Target, a DUF928 domain-containing protein from Limnospira: MTALVPTQNWGYTLSAHPKFWFYLTASKDSSWSAEFELQDPRKNRLVEFSLTVNPGLIAVTLPEDIYLEETETNYYWRLSIICEPSDRTGDLVVRGEVLKRELDQDLQAQIRDKSGRDLALVYAANSIWFDLLTLVMKFREEQPDNPIYREDWQELLGAIDLPKSIIENGEL

Starting design, an 80-residue minibinder: MSEEEEIEELKAWLQSLFESLSSSDSDDDELKLRAYRLLIIAQPAFQAFRHSGGSNRYARDAFEHLRNRVRAFRDFLRRR

A model of the two together, with the target as the first chain:
Amino acid sequence: MTALVPTQNWGYTLSAHPKFWFYLTASKDSSWSAEFELQDPRKNRLVEFSLTVNPGLIAVTLPEDIYLEETETNYYWRLSIICEPSDRTGDLVVRGEVLKRELDQDLQAQIRDKSGRDLALVYAANSIWFDLLTLVMKFREEQPDNPIYREDWQELLGAIDLPKSIIENGEL
Amino acid sequence: MSEEEEIEELKAWLQSLFESLSSSDSDDDELKLRAYRLLIIAQPAFQAFRHSGGSNRYARDAFEHLRNRVRAFRDFLRRR
């Protein structure tokens, strides 16, 4: 299982409520129990919850009342796939960090009145990976037949070292 | 030139490219698309290299890929 996050599983967001994306390589006939945990900058648990995941692309959404309120410091996330409920030592675990950047005057000016791919350009140029990935997924959802948005998605996945066969065949 | 120096030059060049596109009312959609896709792969490559110092295979492969894409982009610019 791979987090859709650059090397060392960390990246920036401007969002207080980012989505976390993962890819699970397994038989498409399977369904897995999982647990997601988020910790604040002091390593205190903000939330832990259970979800059911299927092979392929996984989106994890935080509960509505959980926010990344602090800027310029790390939050810590973990996704655990429970392979054997009676023996948790066998969990498949991926973990990493997310840093909420301060929306300073310069960045605000770059973003002002931008949408679509102009906004994605700003996110890409400023290394705001979480928001870039979520925005590109939105483009694909809105225009699933648009080859430009499919190619954009392929570039994102290639940038995080996913195999090309997964990218091309992953029903995304 | 050392790899560290090359990386800093690429960062500066990419920043200059972005600023040029942001300040322009140009209708050159192909240029914007190519620049956008170049920026998508550039930041993960810089992050991988900064973290490992270029010593692991992923960082080397990511940076070689970026270098090739920059070359292709510059060739595209020459043809315009």
């Amino acid at each position: 299982m791979t987090a859709l996050v650059p090397t060392q599983n960390w990246g920036y967001t401007l969002s207080a409520h980012p989505k976390f994306w993962f890819y699970l390589t397994a038989s498409k006939d399977s369904s897995w129990s999982a647990e997601f945990e988020l910790q604040d900058p002091r390593k205190n648990r903000l939330v832990e919850f259970s979800l059911t995941v299927n092979p392929g692309l996984i989106a994890v959404t935080l509960p509505e009342d959980i926010y990344l309120e602090e800027t310029e410091t790390n939050y810590y996330w973990r996704l655990s796939i429970i392979c054997e409920p009676s023996d948790r030592t066998g969990d498949l675990v991926v973990r990493g960090e997310v840093l909420k950047r301060e929306l300073d005057q310069d960045l605000q000016a770059q973003i002002r009145d931008k949408s679509g791919r102009d906004l994605a350009l700003v996110y890409a140029a400023n290394s705001i990976w979480f928001d870039l990935l979520t925005l590109v997924m939105k483009f694909r959802e809105e225009q699933p037949d648009n080859p430009i948005y499919r190619e954009d998605w392929q570039e994102l996945l290639g940038a995080i070292d996913l195999p090309k066969s997964i990218i091309e065949n992953g029903e995304l | 030139m050392s790899e560290e120096e090359e990386i800093e030059e690429l960062k500066a060049w990419l920043q200059s490219l972005f600023e040029s596109l942001s300040s322009s009312d140009s209708d050159d959609d192909e240029l914007k698309l190519r620049a956008y896709r170049l920026l998508i792969i550039a930041q993960p490559a810089f992050q991988a290299f900064r973290h490992s110092g270029g010593s692991n295979r992923y960082a080397r492969d990511a940076f070689e890929h970026l270098r090739n894409r920059v070359r292709a982009f510059r060739d595209f610019l020459r043809r315009r």

The site comprised a helical surface of the target, including Leu121, Ala124, Ala125 and Leu156, together with the acidic Glu151, Asp152 and Glu155 and a stretch from Pro6 to Trp10. The binder faced it mainly through helix 2, with contributions from helices 1 and 3. All structures and binding outcomes described here were computed, not measured. The starting design served as the first lead, and changes refer to the binder.

## Variant 1

The changes p.Gln43Leu and p.Tyr58Gln were made together, and predicted binding declined. Binder Gln43 had rested against target Ser127, while Tyr58 in helix 3 had hydrogen-bonded to the target's Ala159 backbone and packed against its Asp161. The variant could not be placed reliably on the target, and neither change could be singled out.

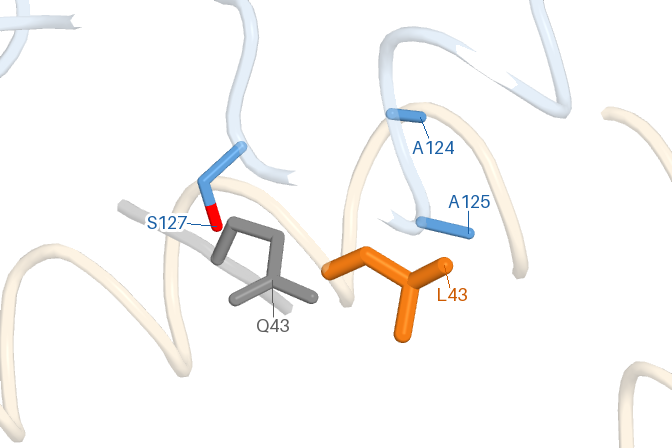
The p.Gln43Leu change near target Ala124, Ala125 and Ser127, with the old side chain gray, the new one orange and target residues blue. In every panel, a dashed line is a polar contact in that particular model; the discussion ignores those that don't recur across predictions.

## Variant 2

In the model, p.Ile41Arg greatly weakened the interface. Binder Ile41 in helix 2 had packed against target Ala159, and no dependable pose emerged with arginine. A long, charged side chain probably suited this small nonpolar contact poorly.

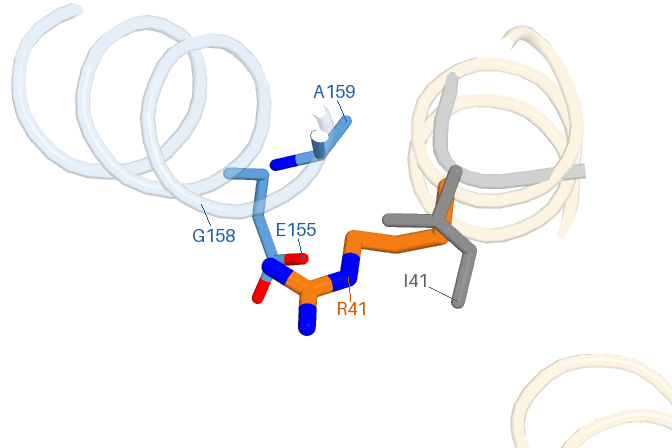
The p.Ile41Arg change near target Glu155, Gly158 and Ala159.

## Variant 3

For p.Pro44Glu with p.Gln47Val, predicted affinity was far below that of the current lead. Binder Pro44 had nestled against target Pro6, Trp129 and Ala159, and Gln47 had hydrogen-bonded to the target backbone at Thr7 and Trp10. The variant's binding mode was uncertain. Glutamate would bring charge into a nonpolar patch, and valine cannot form side-chain hydrogen bonds, so either might have been responsible.

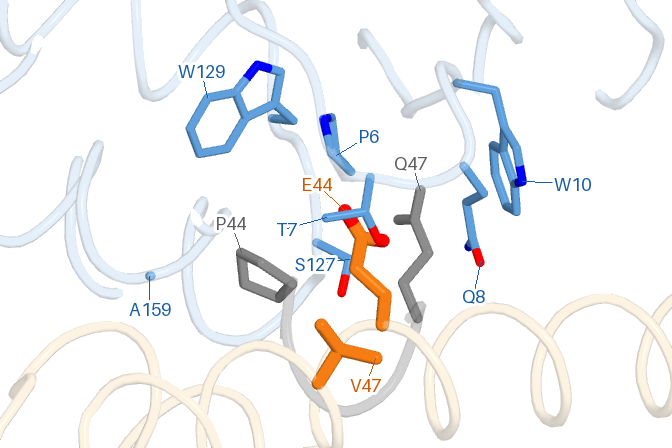
The p.Pro44Glu and p.Gln47Val changes near target Pro6, Thr7, Trp10, Trp129 and Ala159.

## Variant 4

Built from the current lead, the variant with p.Leu33Arg, p.Ile40Leu and p.Gln47Arg was predicted to be much the weaker binder. Binder Leu33 had only grazed the target, Ile40 had packed against target Glu155 and Leu156, and Gln47 had supplied backbone hydrogen bonds. No reliable complex was obtained, and the effects could not be separated.

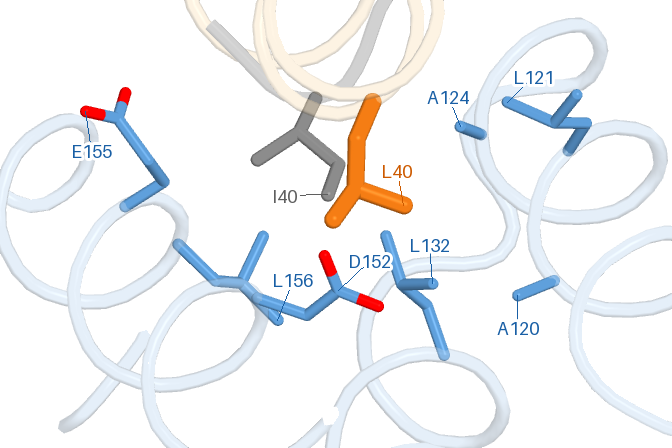
The p.Ile40Leu change near target Leu132, Asp152, Glu155 and Leu156.

## Variant 5

The single change p.Gln43Phe improved predicted binding. Binder residue 43 exchanged its contact with target Ser127 for packing against Ala124, while binder Gln47 lost its hydrogen bond to the target's Trp10 backbone. Covering a nonpolar surface with the ring may have outweighed that loss. This variant became the current lead.

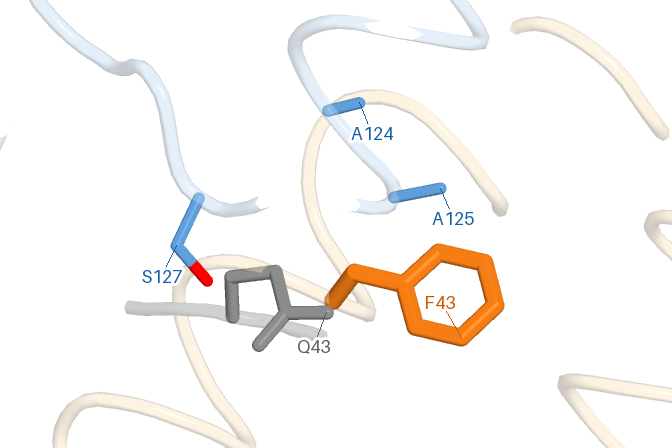
The p.Gln43Phe change near target Ala124, Ala125 and Ser127.

## Variant 6

According to the model, p.Ala48Val weakened the interface severely. Binder Ala48 in helix 2 had lightly brushed target Thr7, and the variant had no well-defined pose. Valine is bulkier and less favorable in helices than alanine, and either property might have disturbed the fit.

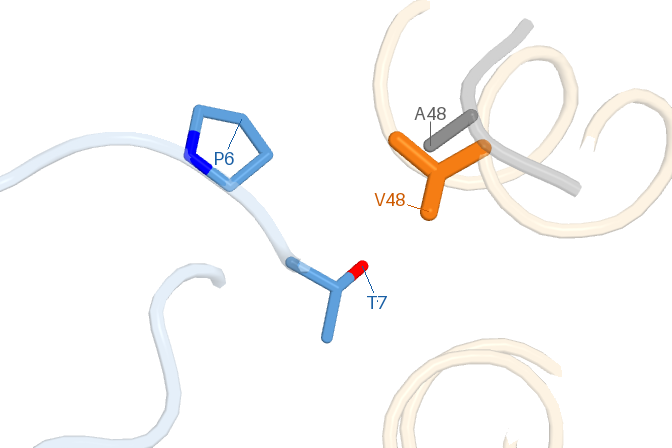
The p.Ala48Val change near target Pro6 and Thr7.

## Variant 7

With p.Ile40Phe and p.Arg69His, computed affinity was far lower than for the current lead. Binder Ile40 had packed against target Leu156, and Arg69 in helix 3 had formed a salt bridge with target Glu155. The model found no convincing placement. Crowding by the phenyl ring and loss of the salt bridge with a shorter, mostly neutral histidine were both plausible causes.

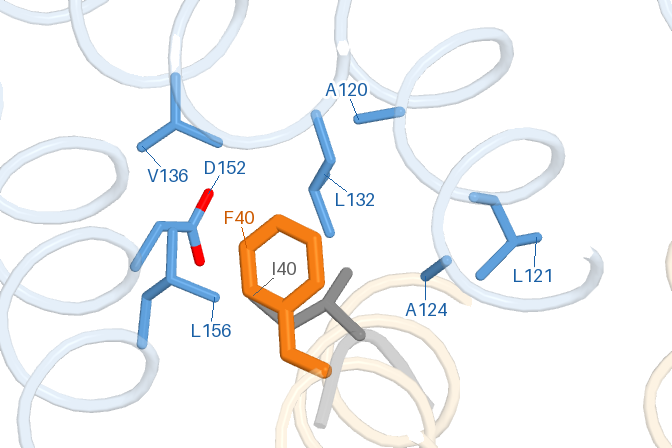
The p.Ile40Phe change near target Leu121, Leu132, Val136 and Leu156.

## Variant 8

The variant carrying p.Phe43Val and p.Ala48Val was predicted to bind much more weakly than the current lead. Binder Val43 kept the contact with target Ala124 and added Ser127, while Val48, like the alanine, only skimmed target Thr7. These contacts did not explain the decline, although p.Ala48Val alone had already been strongly unfavorable.

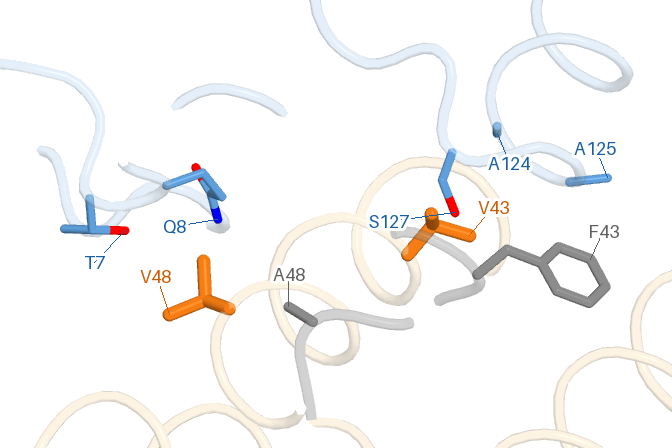
The p.Phe43Val and p.Ala48Val changes near target Thr7, Gln8, Ala124 and Ser127.

## Variant 9

The change p.Phe18Leu produced a large decline in predicted binding. From helix 1, binder Phe18 had spanned target Leu121 and Ala125, whereas leucine reached only Leu121. Hydrophobicity alone seemed insufficient here without the ring's breadth.

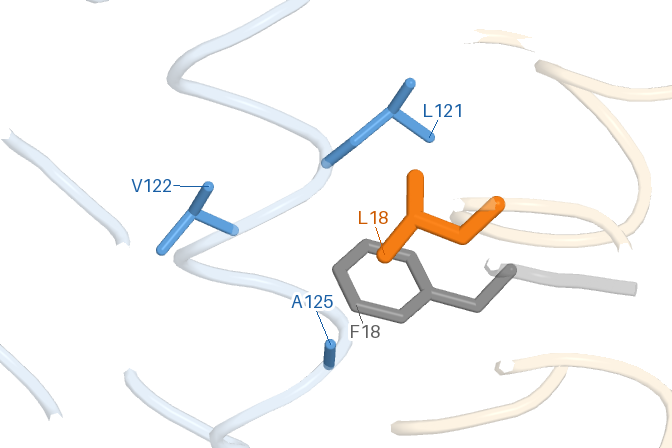
The p.Phe18Leu change near target Leu121, Val122 and Ala125.

## Variant 10

The model indicated that p.Ile41Leu greatly weakened the interface. Binder Ile41 had lain against target Glu155 and Ala159, and with leucine the pose became unreliable. Since both arginine and an isomer of isoleucine fared badly, the β-branched shape probably mattered.

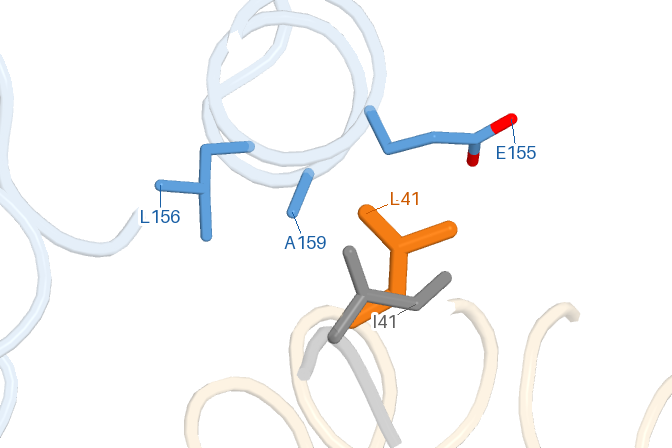
The p.Ile41Leu change near target Glu155, Leu156 and Ala159.

## Variant 11

For p.Phe43Gln with p.Asn56Ser, predicted affinity was higher than for the current lead. Binder residue 43 left target Ala124 to pack against and hydrogen-bond with Ser127. Binder Gln47 and Tyr58 regained hydrogen bonds to the target backbone at Trp10 and Ala159, respectively, and binder His51 packed against target Thr7.

Loop residue 56 made no lasting target contact in either form. Yet Ser56 was now the only difference from the starting design, suggesting an indirect benefit that its own contacts did not explain. This variant became the current lead.

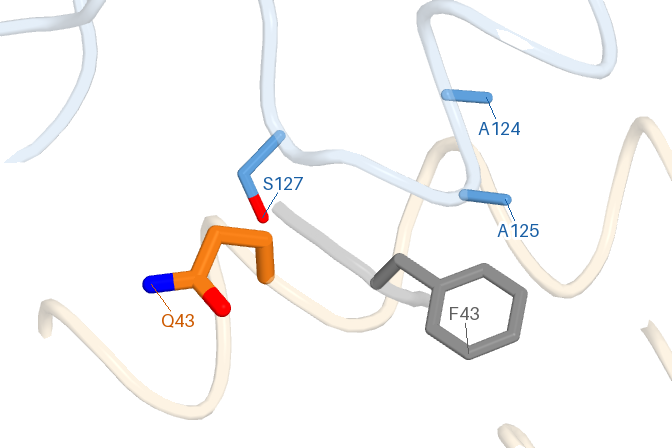
The p.Phe43Gln change near target Ala124, Ala125 and Ser127.

## Variant 12

Derived from the current lead, the variant with p.Ser24Asp, p.Tyr36Phe and p.Arg50Ser was predicted to be the stronger binder. Binder Phe36 in helix 2 retained tyrosine's contacts with target Arg117, Ala120, Leu121 and Asp152 and added Ala124 and Leu132. Removing the hydroxyl may have let the ring settle into this largely nonpolar surface. Binder residues 24 and 50 had no persistent target contact before or after, but their contribution could not be excluded. All three changes were carried forward.

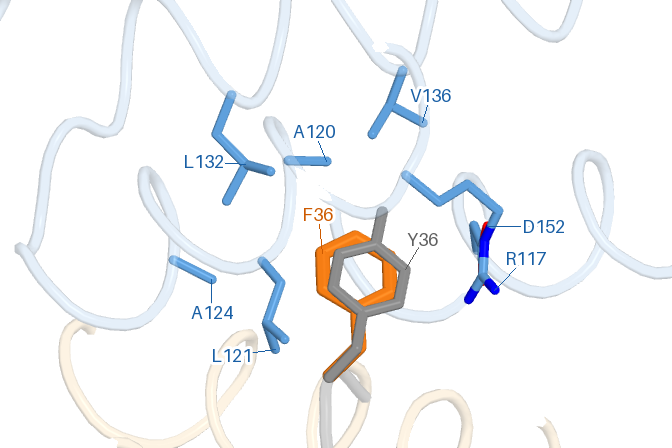
The p.Tyr36Phe change near target Arg117, Ala120, Leu121, Ala124, Leu132 and Asp152.

## Variant 13

The changes p.Gln43Phe and p.Ala62Phe were introduced together, and predicted binding fell sharply. Binder Phe43 packed against target Ala124 and Ala125, giving up the Ser127 hydrogen bond. In helix 3, Phe62 reached target Pro6 and Ala159, where alanine had made no regular contact.

Binder Gln47 and His51 gained packing against target Trp129 and Trp10, respectively. However, binder Phe18 lost target Gln110, Phe36 lost target Ala124, and Lys32 lost its salt bridge to target Asp118. The added bulk may have shifted the binder. Because Phe43 had helped earlier, Phe62 or the combination was suspect, though neither change was tested alone in this background.

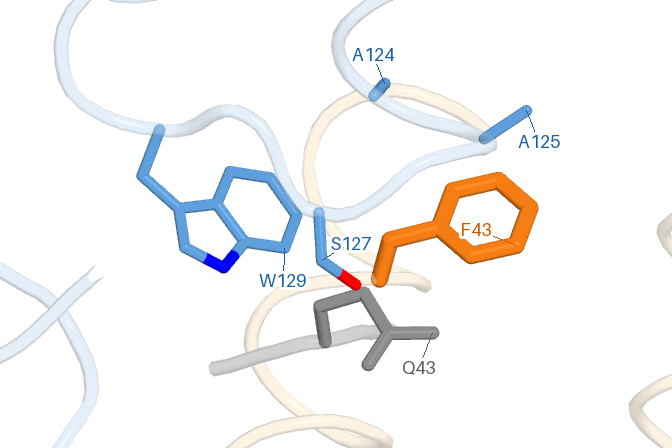
The p.Gln43Phe change near target Ala124, Ala125, Ser127 and Trp129.

## Variant 14

In the model, p.Leu33Met with p.Phe36Val substantially weakened the interface. Binder Met33 packed against target Arg117 and Asp152, which leucine had only grazed. Val36 kept target Ala120, Leu121 and Leu132 but lost Arg117, Ala124 and Asp152. Nearby contacts rearranged, with binder Ile40 trading target Glu155 for Leu132. Valine probably underfilled the space left by the ring, although its effect was not isolated.

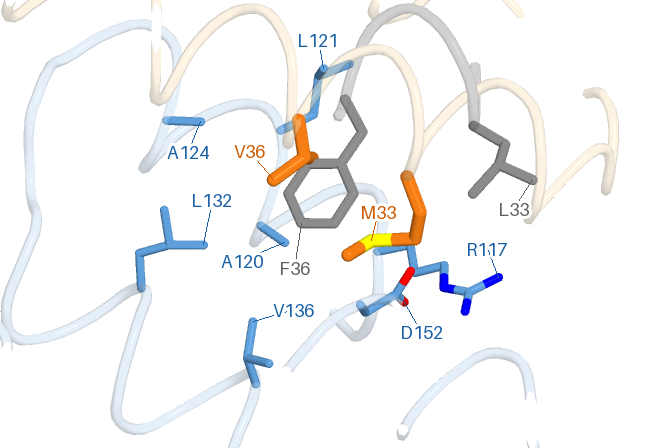
The p.Phe36Val and p.Leu33Met changes near target Arg117, Ala120, Leu121, Leu132 and Asp152.

## Variant 15

With p.Arg37Asp, computed affinity was far lower than for the current lead. Despite lying near the like-charged target Arg117, binder Arg37 had formed salt bridges with target Glu151 and Asp152, hydrogen-bonded to the Ile148 backbone and packed against Glu155. No trustworthy pose was found with aspartate, whose negative charge would presumably be repelled by this acidic cluster.

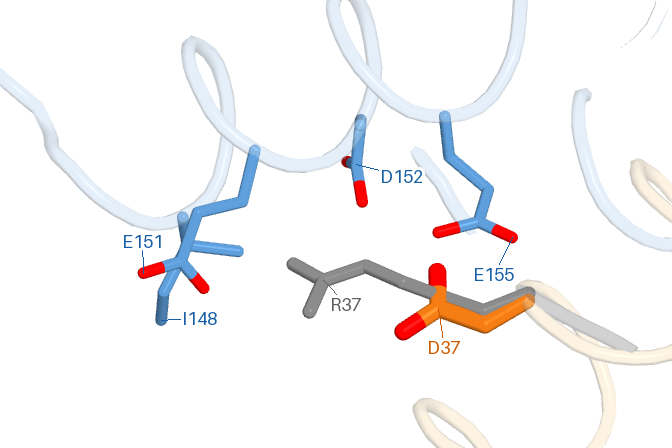
The p.Arg37Asp change near target Ile148, Glu151, Asp152 and Glu155, with the variant laid onto the earlier design's pose.

## Final design and target preferences

Variant 12 was the best design overall, differing from the start by p.Ser24Asp, p.Tyr36Phe, p.Arg50Ser and p.Asn56Ser. Its predicted binding was far better than the starting design's, and its interface was modelled with confidence.

Final sequence: MSEEEEIEELKAWLQSLFESLSSDDSDDDELKLRAFRLLIIAQPAFQAFSHSGGSSRYARDAFEHLRNRVRAFRDFLRRR

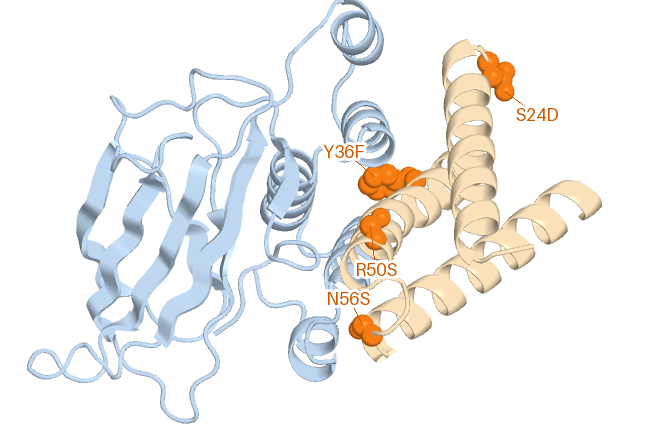
The final complex, with the target pale blue, the binder pale orange and side chains differing from the start shown as orange spheres.

The predictions favored aromatic rings at binder positions 18 and 36, covering the target surface around Ala125 and Leu121, and arginine at 37, facing target Glu151 and Asp152. Along helix 2, they favored isoleucine at 41 and a small alanine at 48. Position 43 accommodated glutamine against target Ser127 or, in one background, phenylalanine against Ala124.

Binder Ile40 and Pro44 supplied nonpolar packing, Gln47 and Tyr58 hydrogen-bonded to the target backbone, and Arg69 paired with target Glu155. The predictions supported retaining these, although they were altered only in combination. They argued against an acid at binder position 37, leucine at 18, leucine or arginine at 41 and valine at 48, and, less certainly, against a small side chain at 36 or added bulk at 62.